The target here is a lipoprotein from Planctomycetia, and the binder is a nanobody. The site is a chemical patchwork. Strands offer greasy side chains such as Val115, Val117, Leu68 and Ala127, with polar Gln66, Gln95 and Ser125 set among them. Beside them runs the chain's tail, where the acids Asp130 and Asp132 lead to a final aromatic residue, Phe133. A binder has to bury grease, satisfy polar groups and answer charge, all within a small area. Both the structures and the verdicts on binding below are computed, and nobody has yet tested them at the bench. Residues are numbered sequentially along each chain, not by an antibody scheme.

Target sequence: MKVRRIVRSSWAVALVAAAWGAAGCGDAAPSPTDPAASRVHLAAALDAWKAGGAQADLSAKSPPVQVLDRDWQKGTKVTDYRIEGEGQPLGAGVQWPVELTLVNEKGKSAKKRVVYVVNDGDVVSIARQDVDF

Starting nanobody, the first incumbent: QVQLVESGGGLVRTGGSLRLSCAASGSGAFILGVKWYRQAPGLQREWIATIKFSGEIEYASSVEGRFTGSRENEETVYLYLNNLEPEDTAVYYCEVLILLGFRRYWGQGTQVTVSS

Co-folded model of the target and the binder:
Amino acid sequence: MKVRRIVRSSWAVALVAAAWGAAGCGDAAPSPTDPAASRVHLAAALDAWKAGGAQADLSAKSPPVQVLDRDWQKGTKVTDYRIEGEGQPLGAGVQWPVELTLVNEKGKSAKKRVVYVVNDGDVVSIARQDVDF
Amino acid sequence: QVQLVESGGGLVRTGGSLRLSCAASGSGAFILGVKWYRQAPGLQREWIATIKFSGEIEYASSVEGRFTGSRENEETVYLYLNNLEPEDTAVYYCEVLILLGFRRYWGQGTQVTVSS
């Protein structure tokens, strides 16, 4: 039995994110995920979902792409999306607000605003912020 | 490779408090979510709290109101243990879901001992 108390935990940790000086990182220190590259990866993944593809198909890409999105996992269809803003660096990833247009089992269309975080490493990892762990 | 370390355990008296830490380090360390567990000698491991990526925190009824989870940043989370009782004596573990590759890691545990 799971009893839960919902305590709002702020993502707005005082991350002293002086990531301004990312330029000049050498080979000894891995660079943060590049926002422009992360947007391209996110768009490609969402395009694949829109085209009716499965999350598993993305693992065959080079580099492999992994996505964690419960609507996609359940077979919910996306008919449109809009990636918003400039992308916000967060630790090793980049956050992207996205407006999804989803179609439910009854064929009803609804807009849903979500946030993805993208890490661009040897595997491209894309997780929706409301993922259930 | 990501490494995960729990810390903050120790010996405290009944009514005391501790702060447990679960910290990920290494290339690609970014915690999506954390589950805290504990295991007392001779008992099954017990889930006690989940800190989700959304910021939502869930607690087992056995610790609700006494334990508080928090996320410090993308690499570190805490579990505050308050009003400790002898039956809270256990090894405490965190299990994390890491963004890079969606890999799951366990720490080696940190001992909490509550004396009368």

Q: What happens when leucine 32 goes to tyrosine? Leu32 sits in the binder's CDR1 and packs against the target's Ala127.

A: This variant is predicted to weaken binding, so the incumbent stays. Tyr32 keeps Ala127, adds Leu68, and its side chain hydrogen-bonds to the target backbone at Arg128 and Val131. On paper that is a gain. Nearby, Phe53 loses Arg128 and Trp47 loses Lys2, but the contacts don't clearly explain the result.

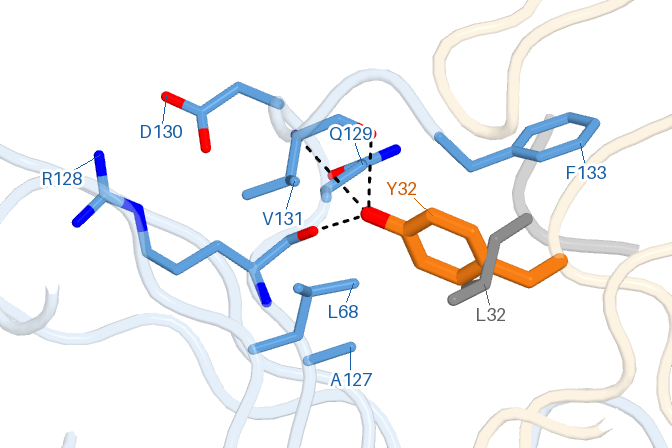
Leucine 32 to tyrosine, with the old side chain in gray, the new one in orange, and target residues including Leu68, Ala127, Arg128 and Val131 in blue. These views use one predicted model apiece and draw its polar contacts as dashes; the description keeps to bonds found in a majority of the models.

Q: And if leucine 32 goes to asparagine instead? The same contact with Ala127 is at stake, but the new side chain is smaller and polar.

A: The predicted effect is strongly negative, and the swap is dropped. The model cannot place Asn32 with any certainty, so its contacts can't be read. A likely reason is that a polar amide is a poor replacement for grease beside an alanine.

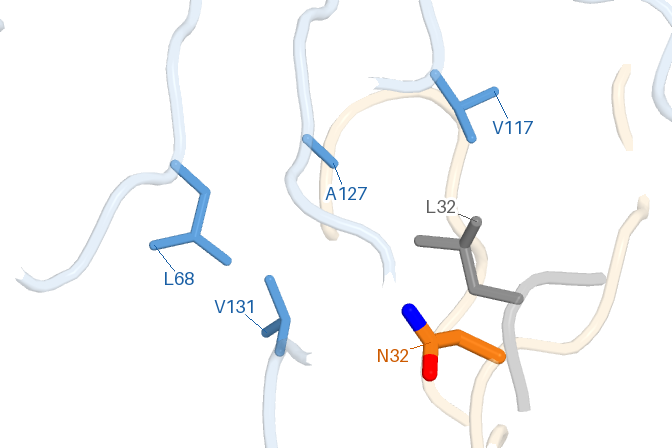
Leucine 32 to asparagine, shown near the target's Leu68, Val117, Ala127 and Val131.

Q: Two swaps in CDR3 come together next: glutamate 95 to aspartate, and glycine 101 to serine. Glu95 packs against the target's Phe133, while the backbone of Gly101 hydrogen-bonds to Ser125. Can both be altered?

A: By the score this variant is far inferior, and the incumbent is unchanged. Asp95, one carbon shorter, all but loses Phe133. The backbone at Ser101 now hydrogen-bonds to Gln66 rather than Ser125. Either change could be costly, and nothing here separates them.

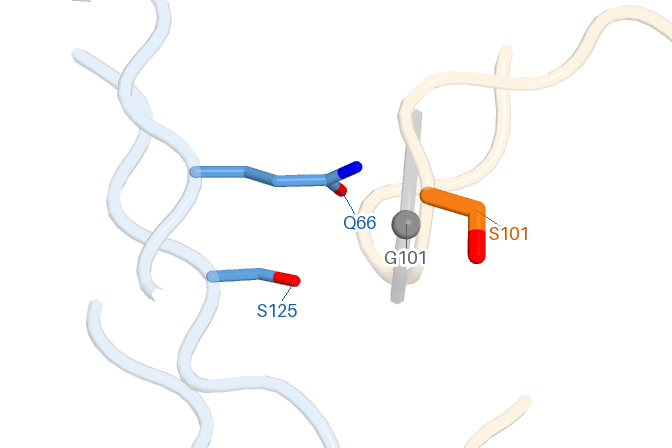
Glycine 101 to serine, with the target's Gln66 and Ser125.

Q: What if phenylalanine 53 goes to tryptophan, along with leucine 100 to isoleucine? Phe53, in CDR2, packs on Val117, Arg128, Gln129 and Val131 of the target. Leu100, in CDR3, makes only slight contact with Asn119, Val123 and Ser125.

A: The pair is predicted to strengthen binding, and both swaps are carried forward in a new incumbent. Trp53 now packs on Gln95, Val117 and Gln129, and Ile100 settles against Asn119. There are losses too: Lys52 gives up its salt bridge with Asp132, and Glu56 its own with Arg4. The larger aromatic surface at 53 may outweigh them, though the two swaps can't be told apart.

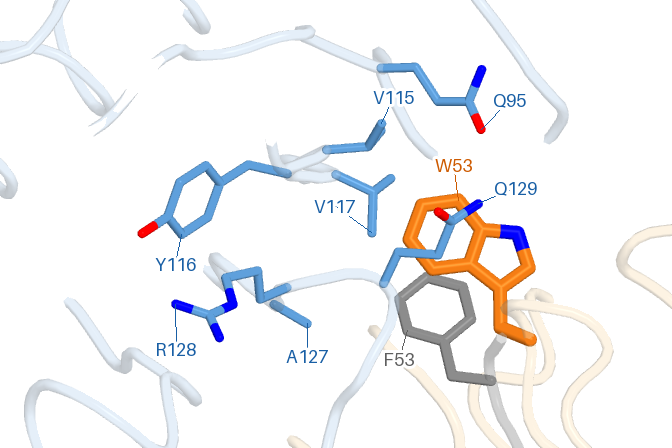
Phenylalanine 53 to tryptophan, beside target residues including Gln95, Val117, Arg128 and Gln129.

Q: Leucine 97, in CDR3, packs against the target's Phe133. Would tyrosine, an aromatic partner for an aromatic residue, do as well?

A: It is expected to be a weaker binder, so leucine remains. Tyr97 still packs on Phe133, and Lys52 regains its salt bridge with Asp132, but Glu95 and Arg104 both lose their packing on Phe133. The added hydroxyl may sit poorly in this greasy contact.

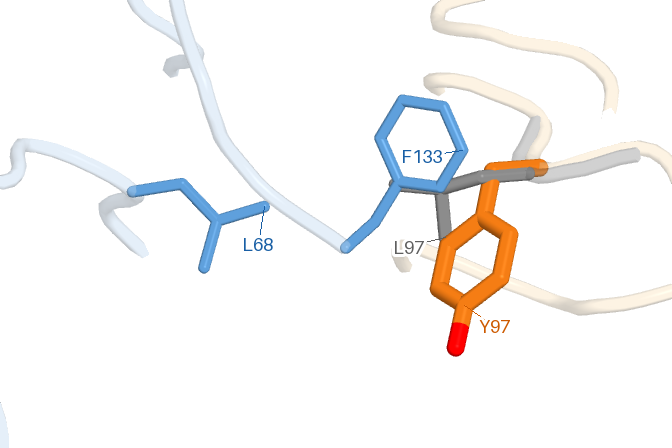
Leucine 97 to tyrosine, with the target's Leu68 and Phe133.

Q: Now tryptophan 53 to isoleucine, paired with leucine 97 to histidine. Trp53 is packing on Gln95, Val117 and Gln129, and Leu97 on Phe133. How does the pair fare?

A: The two swaps together are expected to hurt, and neither is kept. Ile53 holds only Gln129, while His97 still meets Phe133. The whole pose shifts, and Lys35 and Glu95 both lose Phe133. One plausible factor is that isoleucine offers much less surface than tryptophan, but the histidine may share the blame.

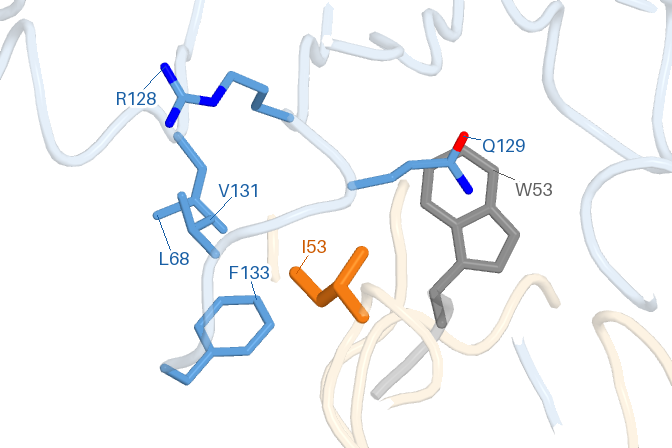
Tryptophan 53 to isoleucine, with the old binder laid onto the new pose, near the target's Arg128, Gln129 and Phe133.

Q: Phenylalanine 102, in CDR3, touches five target residues: Gln66, Val67, Leu68, Ser125 and Ile126. What does cutting it back to alanine do?

A: The variant is predicted to bind far more weakly, and phenylalanine stays. The model no longer gives a dependable placement for residue 102. The simplest inference is size, since alanine cannot fill the space an aromatic ring leaves behind.

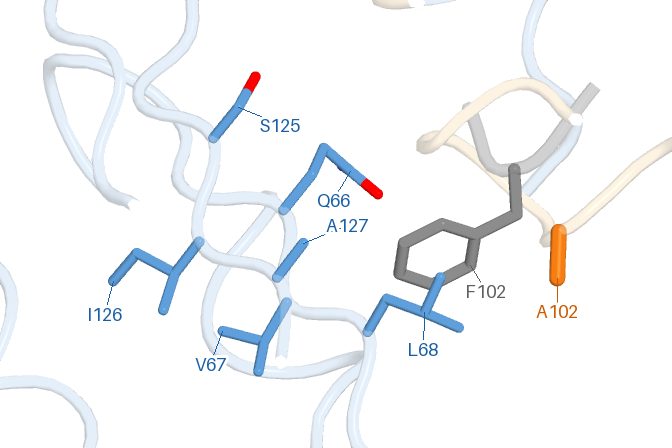
Phenylalanine 102 to alanine, with target residues including Gln66, Leu68, Ser125 and Ile126.

Q: Next come alanine 29 to serine and isoleucine 100 to alanine. Ala29, in CDR1, just grazes the target's Ala92, and Ile100 packs on Asn119. What follows from a little polarity at one site and a smaller side chain at the other?

A: The model expects a stronger binder, and both swaps join the incumbent. Ser29 grazes Ala92 much as before, and Ala100 has only slight contact with Asn119 and Ser125. Meanwhile Trp53 picks up packing on Val115. Shedding bulk at 100 may let the interface settle, but that is a guess, and the serine's share is unknown.

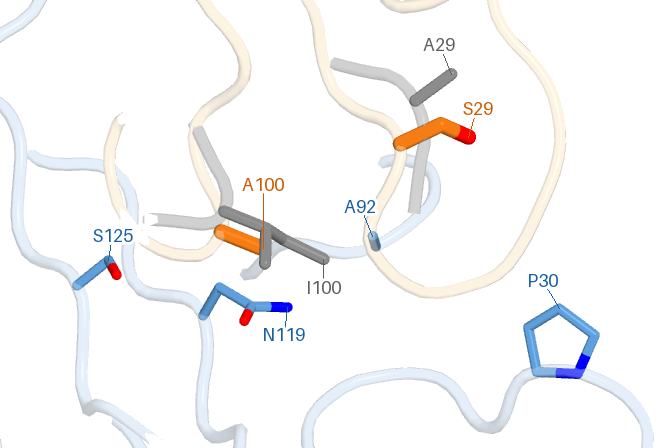
Isoleucine 100 to alanine and alanine 29 to serine, with the target's Pro30, Ala92, Asn119 and Ser125.

Q: Could methionine, greasy and flexible, stand in for phenylalanine 102? The ring is now packing on Gln66, Val67, Leu68, Ser125, Ile126 and Ala127.

A: Binding is predicted to weaken, and the incumbent holds. Met102 keeps every one of those contacts except Val67, and Trp53 loses Val115. Grease alone seems not to be enough here; the flat aromatic ring probably matters as well.

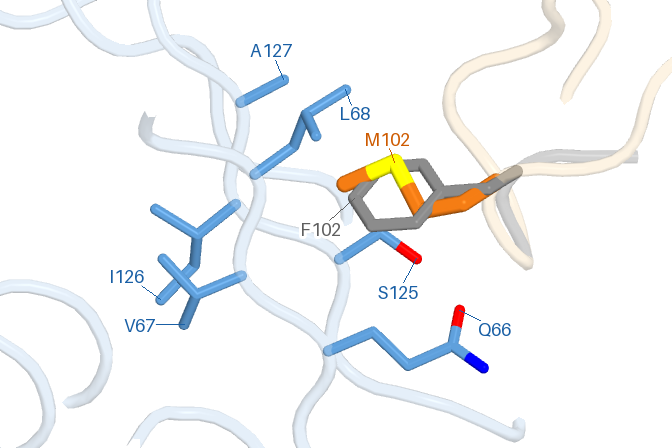
Phenylalanine 102 to methionine, among the target's Gln66, Val67, Leu68, Ser125, Ile126 and Ala127.

Q: Does position 53 need tryptophan in particular? Trp53 is packing on Gln95, Val115, Val117, Arg128 and Gln129, and this variant changes it to tyrosine.

A: By the score the two are about level, so the incumbent keeps its tryptophan. Tyr53 packs on fewer residues, Val117 and Gln129, but it hydrogen-bonds to Gln95. That polar contact may roughly repay the lost surface.

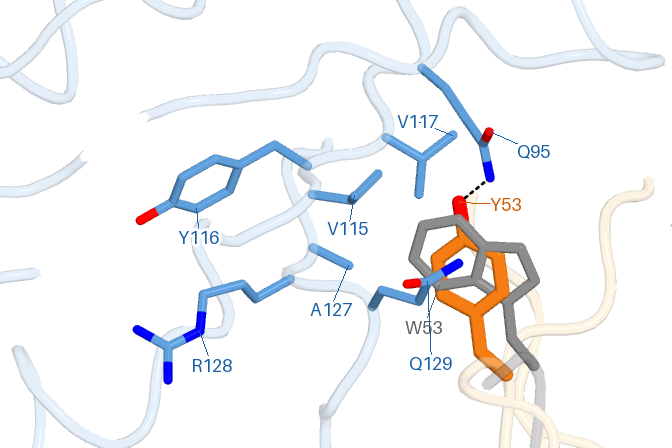
Tryptophan 53 to tyrosine, beside target residues including Gln95, Val115, Val117 and Gln129.

Q: Two aromatic residues change at once: phenylalanine 30 to glutamine, and phenylalanine 102 to leucine. Phe30, in CDR1, packs on Leu90 and Val117, and Phe102 holds its six-residue patch. What is the result?

A: A large loss of binding is predicted, and both swaps are set aside. The Gln30 side chain hydrogen-bonds to the target backbone at Ala92 and Gly93, but its packing on Leu90 and Val117 is gone. Leu102 drops Ile126 and Ala127. Lost aromatic surface is the likely theme, though the two sites can't be weighed separately.

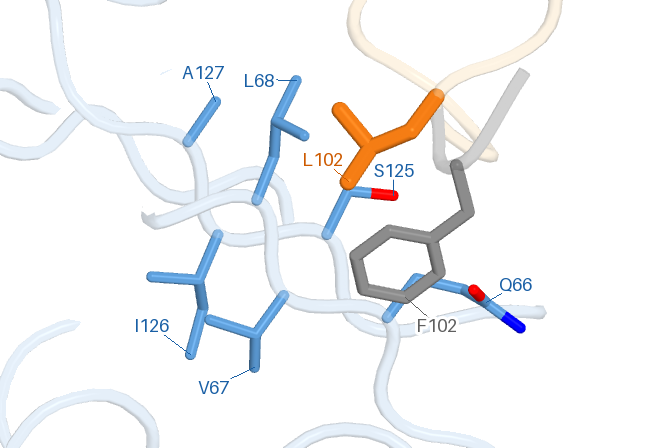
Phenylalanine 102 to leucine, with target residues including Leu68, Ser125, Ile126 and Ala127.

Q: Serine 54, in CDR2, packs on the target's Gln129. What if it becomes glycine and has no side chain at all?

A: The predicted effect is positive, and glycine 54 enters the incumbent. Gly54 itself only brushes Gln129 and Asp130. The pose shifts, however, so that Thr50 packs on Phe133 and Lys52 forms a salt bridge with Asp130. That new pairing of opposite charges probably accounts for part of the gain.

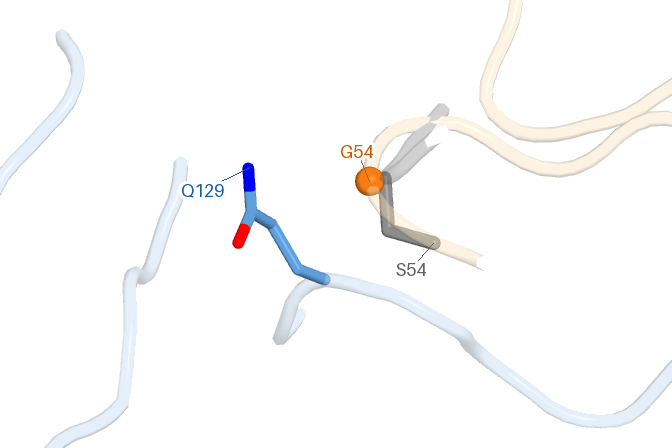
Serine 54 to glycine, with the old binder laid onto the new pose, beside the target's Gln129.

Q: Lysine 35, in CDR1, packs on Phe133, and its side chain hydrogen-bonds to that residue's backbone. Would tryptophan serve better against an aromatic partner?

A: It is inferior by the score, so lysine stays. Trp35 still packs on Phe133, and Leu32 now joins it there, but the hydrogen bond is gone. The pose moves again, and Lys52 loses its salt bridge with Asp130. Giving up both polar links likely costs more than the added ring surface returns.

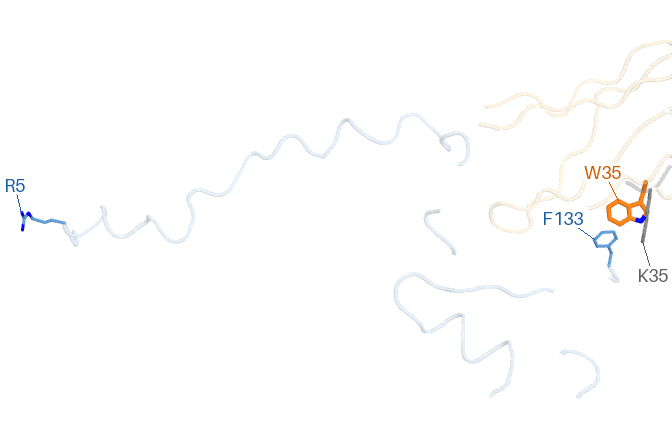
Lysine 35 to tryptophan, with the target's Arg5 and Phe133.

Q: What about leucine 97 to phenylalanine, which puts an aromatic ring without a hydroxyl against Phe133?

A: No real change is predicted, and the incumbent keeps leucine. Phe97 packs on Phe133 and reaches Leu68 too, within a slightly different pose. Both side chains are greasy, which may be why the site accepts either.

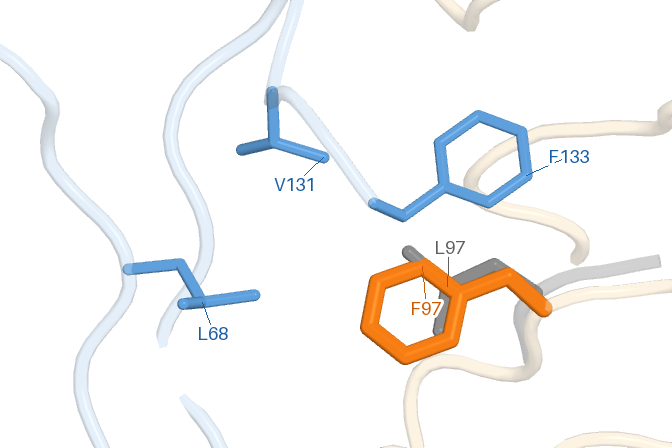
Leucine 97 to phenylalanine, near the target's Leu68, Val131 and Phe133.

Q: Two CDR3 leucines change together: leucine 97 to asparagine and leucine 99 to alanine. Leu97 packs on Phe133. Leu99 packs on Val117, Asn119 and Ser125, and its backbone hydrogen-bonds to Ser125. How much do they matter?

A: This variant is expected to be a much weaker binder, and it goes no further. Neither new residue can be placed reliably by the model. Removing greasy surface at two neighboring sites is a reasonable explanation, but not one that says which site counts more.

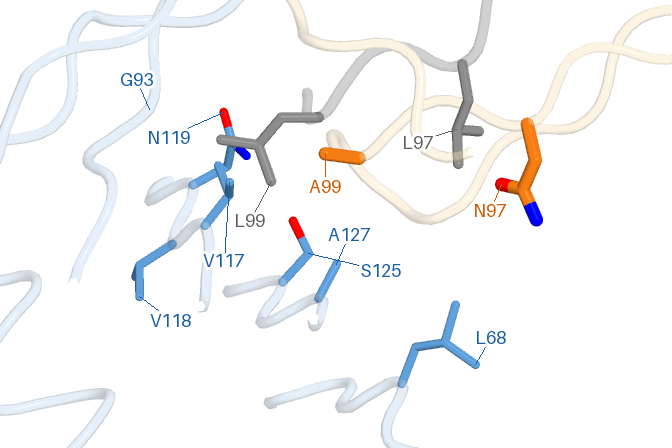
Leucine 99 to alanine and leucine 97 to asparagine, with target residues including Leu68, Val117, Asn119 and Ser125.

Q: Here valine 34 goes to tryptophan and glycine 54 to threonine. Val34, in CDR1, hardly contacts Phe133, and Gly54 only brushes Gln129 and Asp130. Is there room for more bulk?

A: The score puts this variant far behind, and both swaps are rejected. Trp34 gains almost nothing on Phe133, and Thr54 just grazes Gln129. The pose shifts, costing Lys52 its salt bridge with Asp130 and Trp53 its packing on Val115. Extra bulk may be what disturbs the fit, at one site or both.

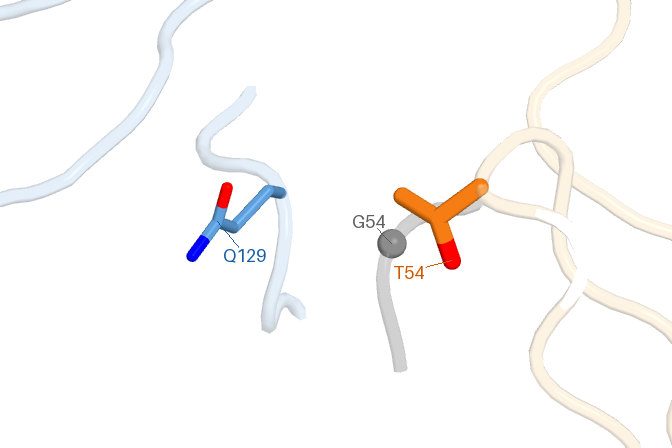
Glycine 54 to threonine, beside the target's Gln129.

Q: Finally, leucine 99 to serine together with phenylalanine 102 to tyrosine. Leu99 still holds Val117, Asn119 and Ser125, and Phe102 its six-residue patch. Can this pair of sites take on some polarity?

A: Binding is predicted to fall sharply, and the incumbent stands. Neither Ser99 nor Tyr102 gets a trustworthy placement. Both swaps add a hydroxyl where the binder had only grease, which is a likely cause, though the two effects remain tangled.

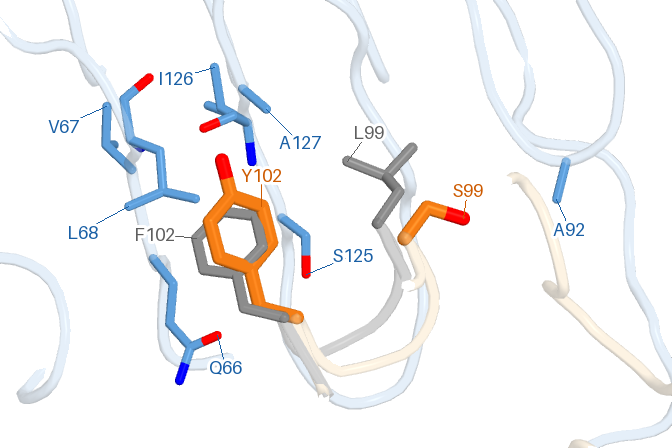
Phenylalanine 102 to tyrosine and leucine 99 to serine, with the variant laid onto the earlier design's pose, near the target's Leu68, Ser125, Ile126 and Ala127.

The best design overall is therefore the incumbent carrying serine 29, tryptophan 53, glycine 54 and alanine 100. It is predicted to bind far more strongly than the starting nanobody.

Final nanobody: QVQLVESGGGLVRTGGSLRLSCAASGSGSFILGVKWYRQAPGLQREWIATIKWGGEIEYASSVEGRFTGSRENEETVYLYLNNLEPEDTAVYYCEVLILAGFRRYWGQGTQVTVSS

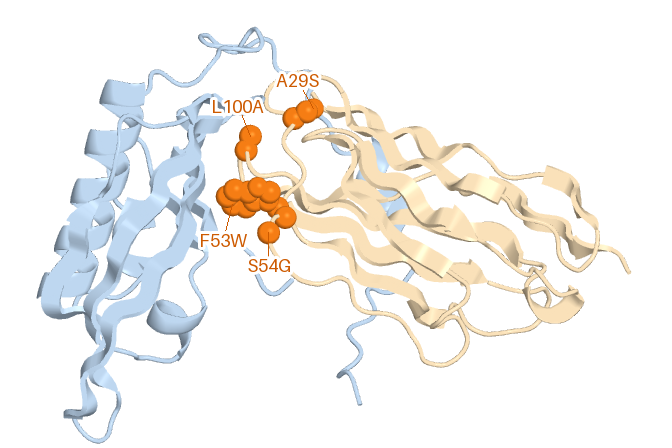
The whole final complex, with the target in pale blue, the binder in pale orange, and the side chains that differ from the start as orange spheres.

What does this target want from a binder? The predictions favor a greasy, aromatic anchor at 102, set among Gln66, Val67, Leu68, Ser125, Ile126 and Ala127. Phenylalanine is the best residue tried there. Alanine and methionine each fall short on their own, while leucine and tyrosine do so only in company with other swaps. Leucine at 99 also looks valuable, though it was never altered alone. At 32, leucine is favored over tyrosine and asparagine, even though tyrosine gains hydrogen bonds.

Position 53 suits a large aromatic residue, with tryptophan and tyrosine about equal. Around Phe133, the models favor leucine or phenylalanine at 97, with tyrosine less welcome, and lysine rather than tryptophan at 35. Lys52 was never changed, but its salt bridges with Asp130 and Asp132 in the final model suggest keeping a positive charge there. Glycine is preferred to serine at 54, and a small residue is tolerated at 100. The things to avoid are polar groups in the greasy contacts and bulk that could shift the pose, a caution that rests partly on paired swaps.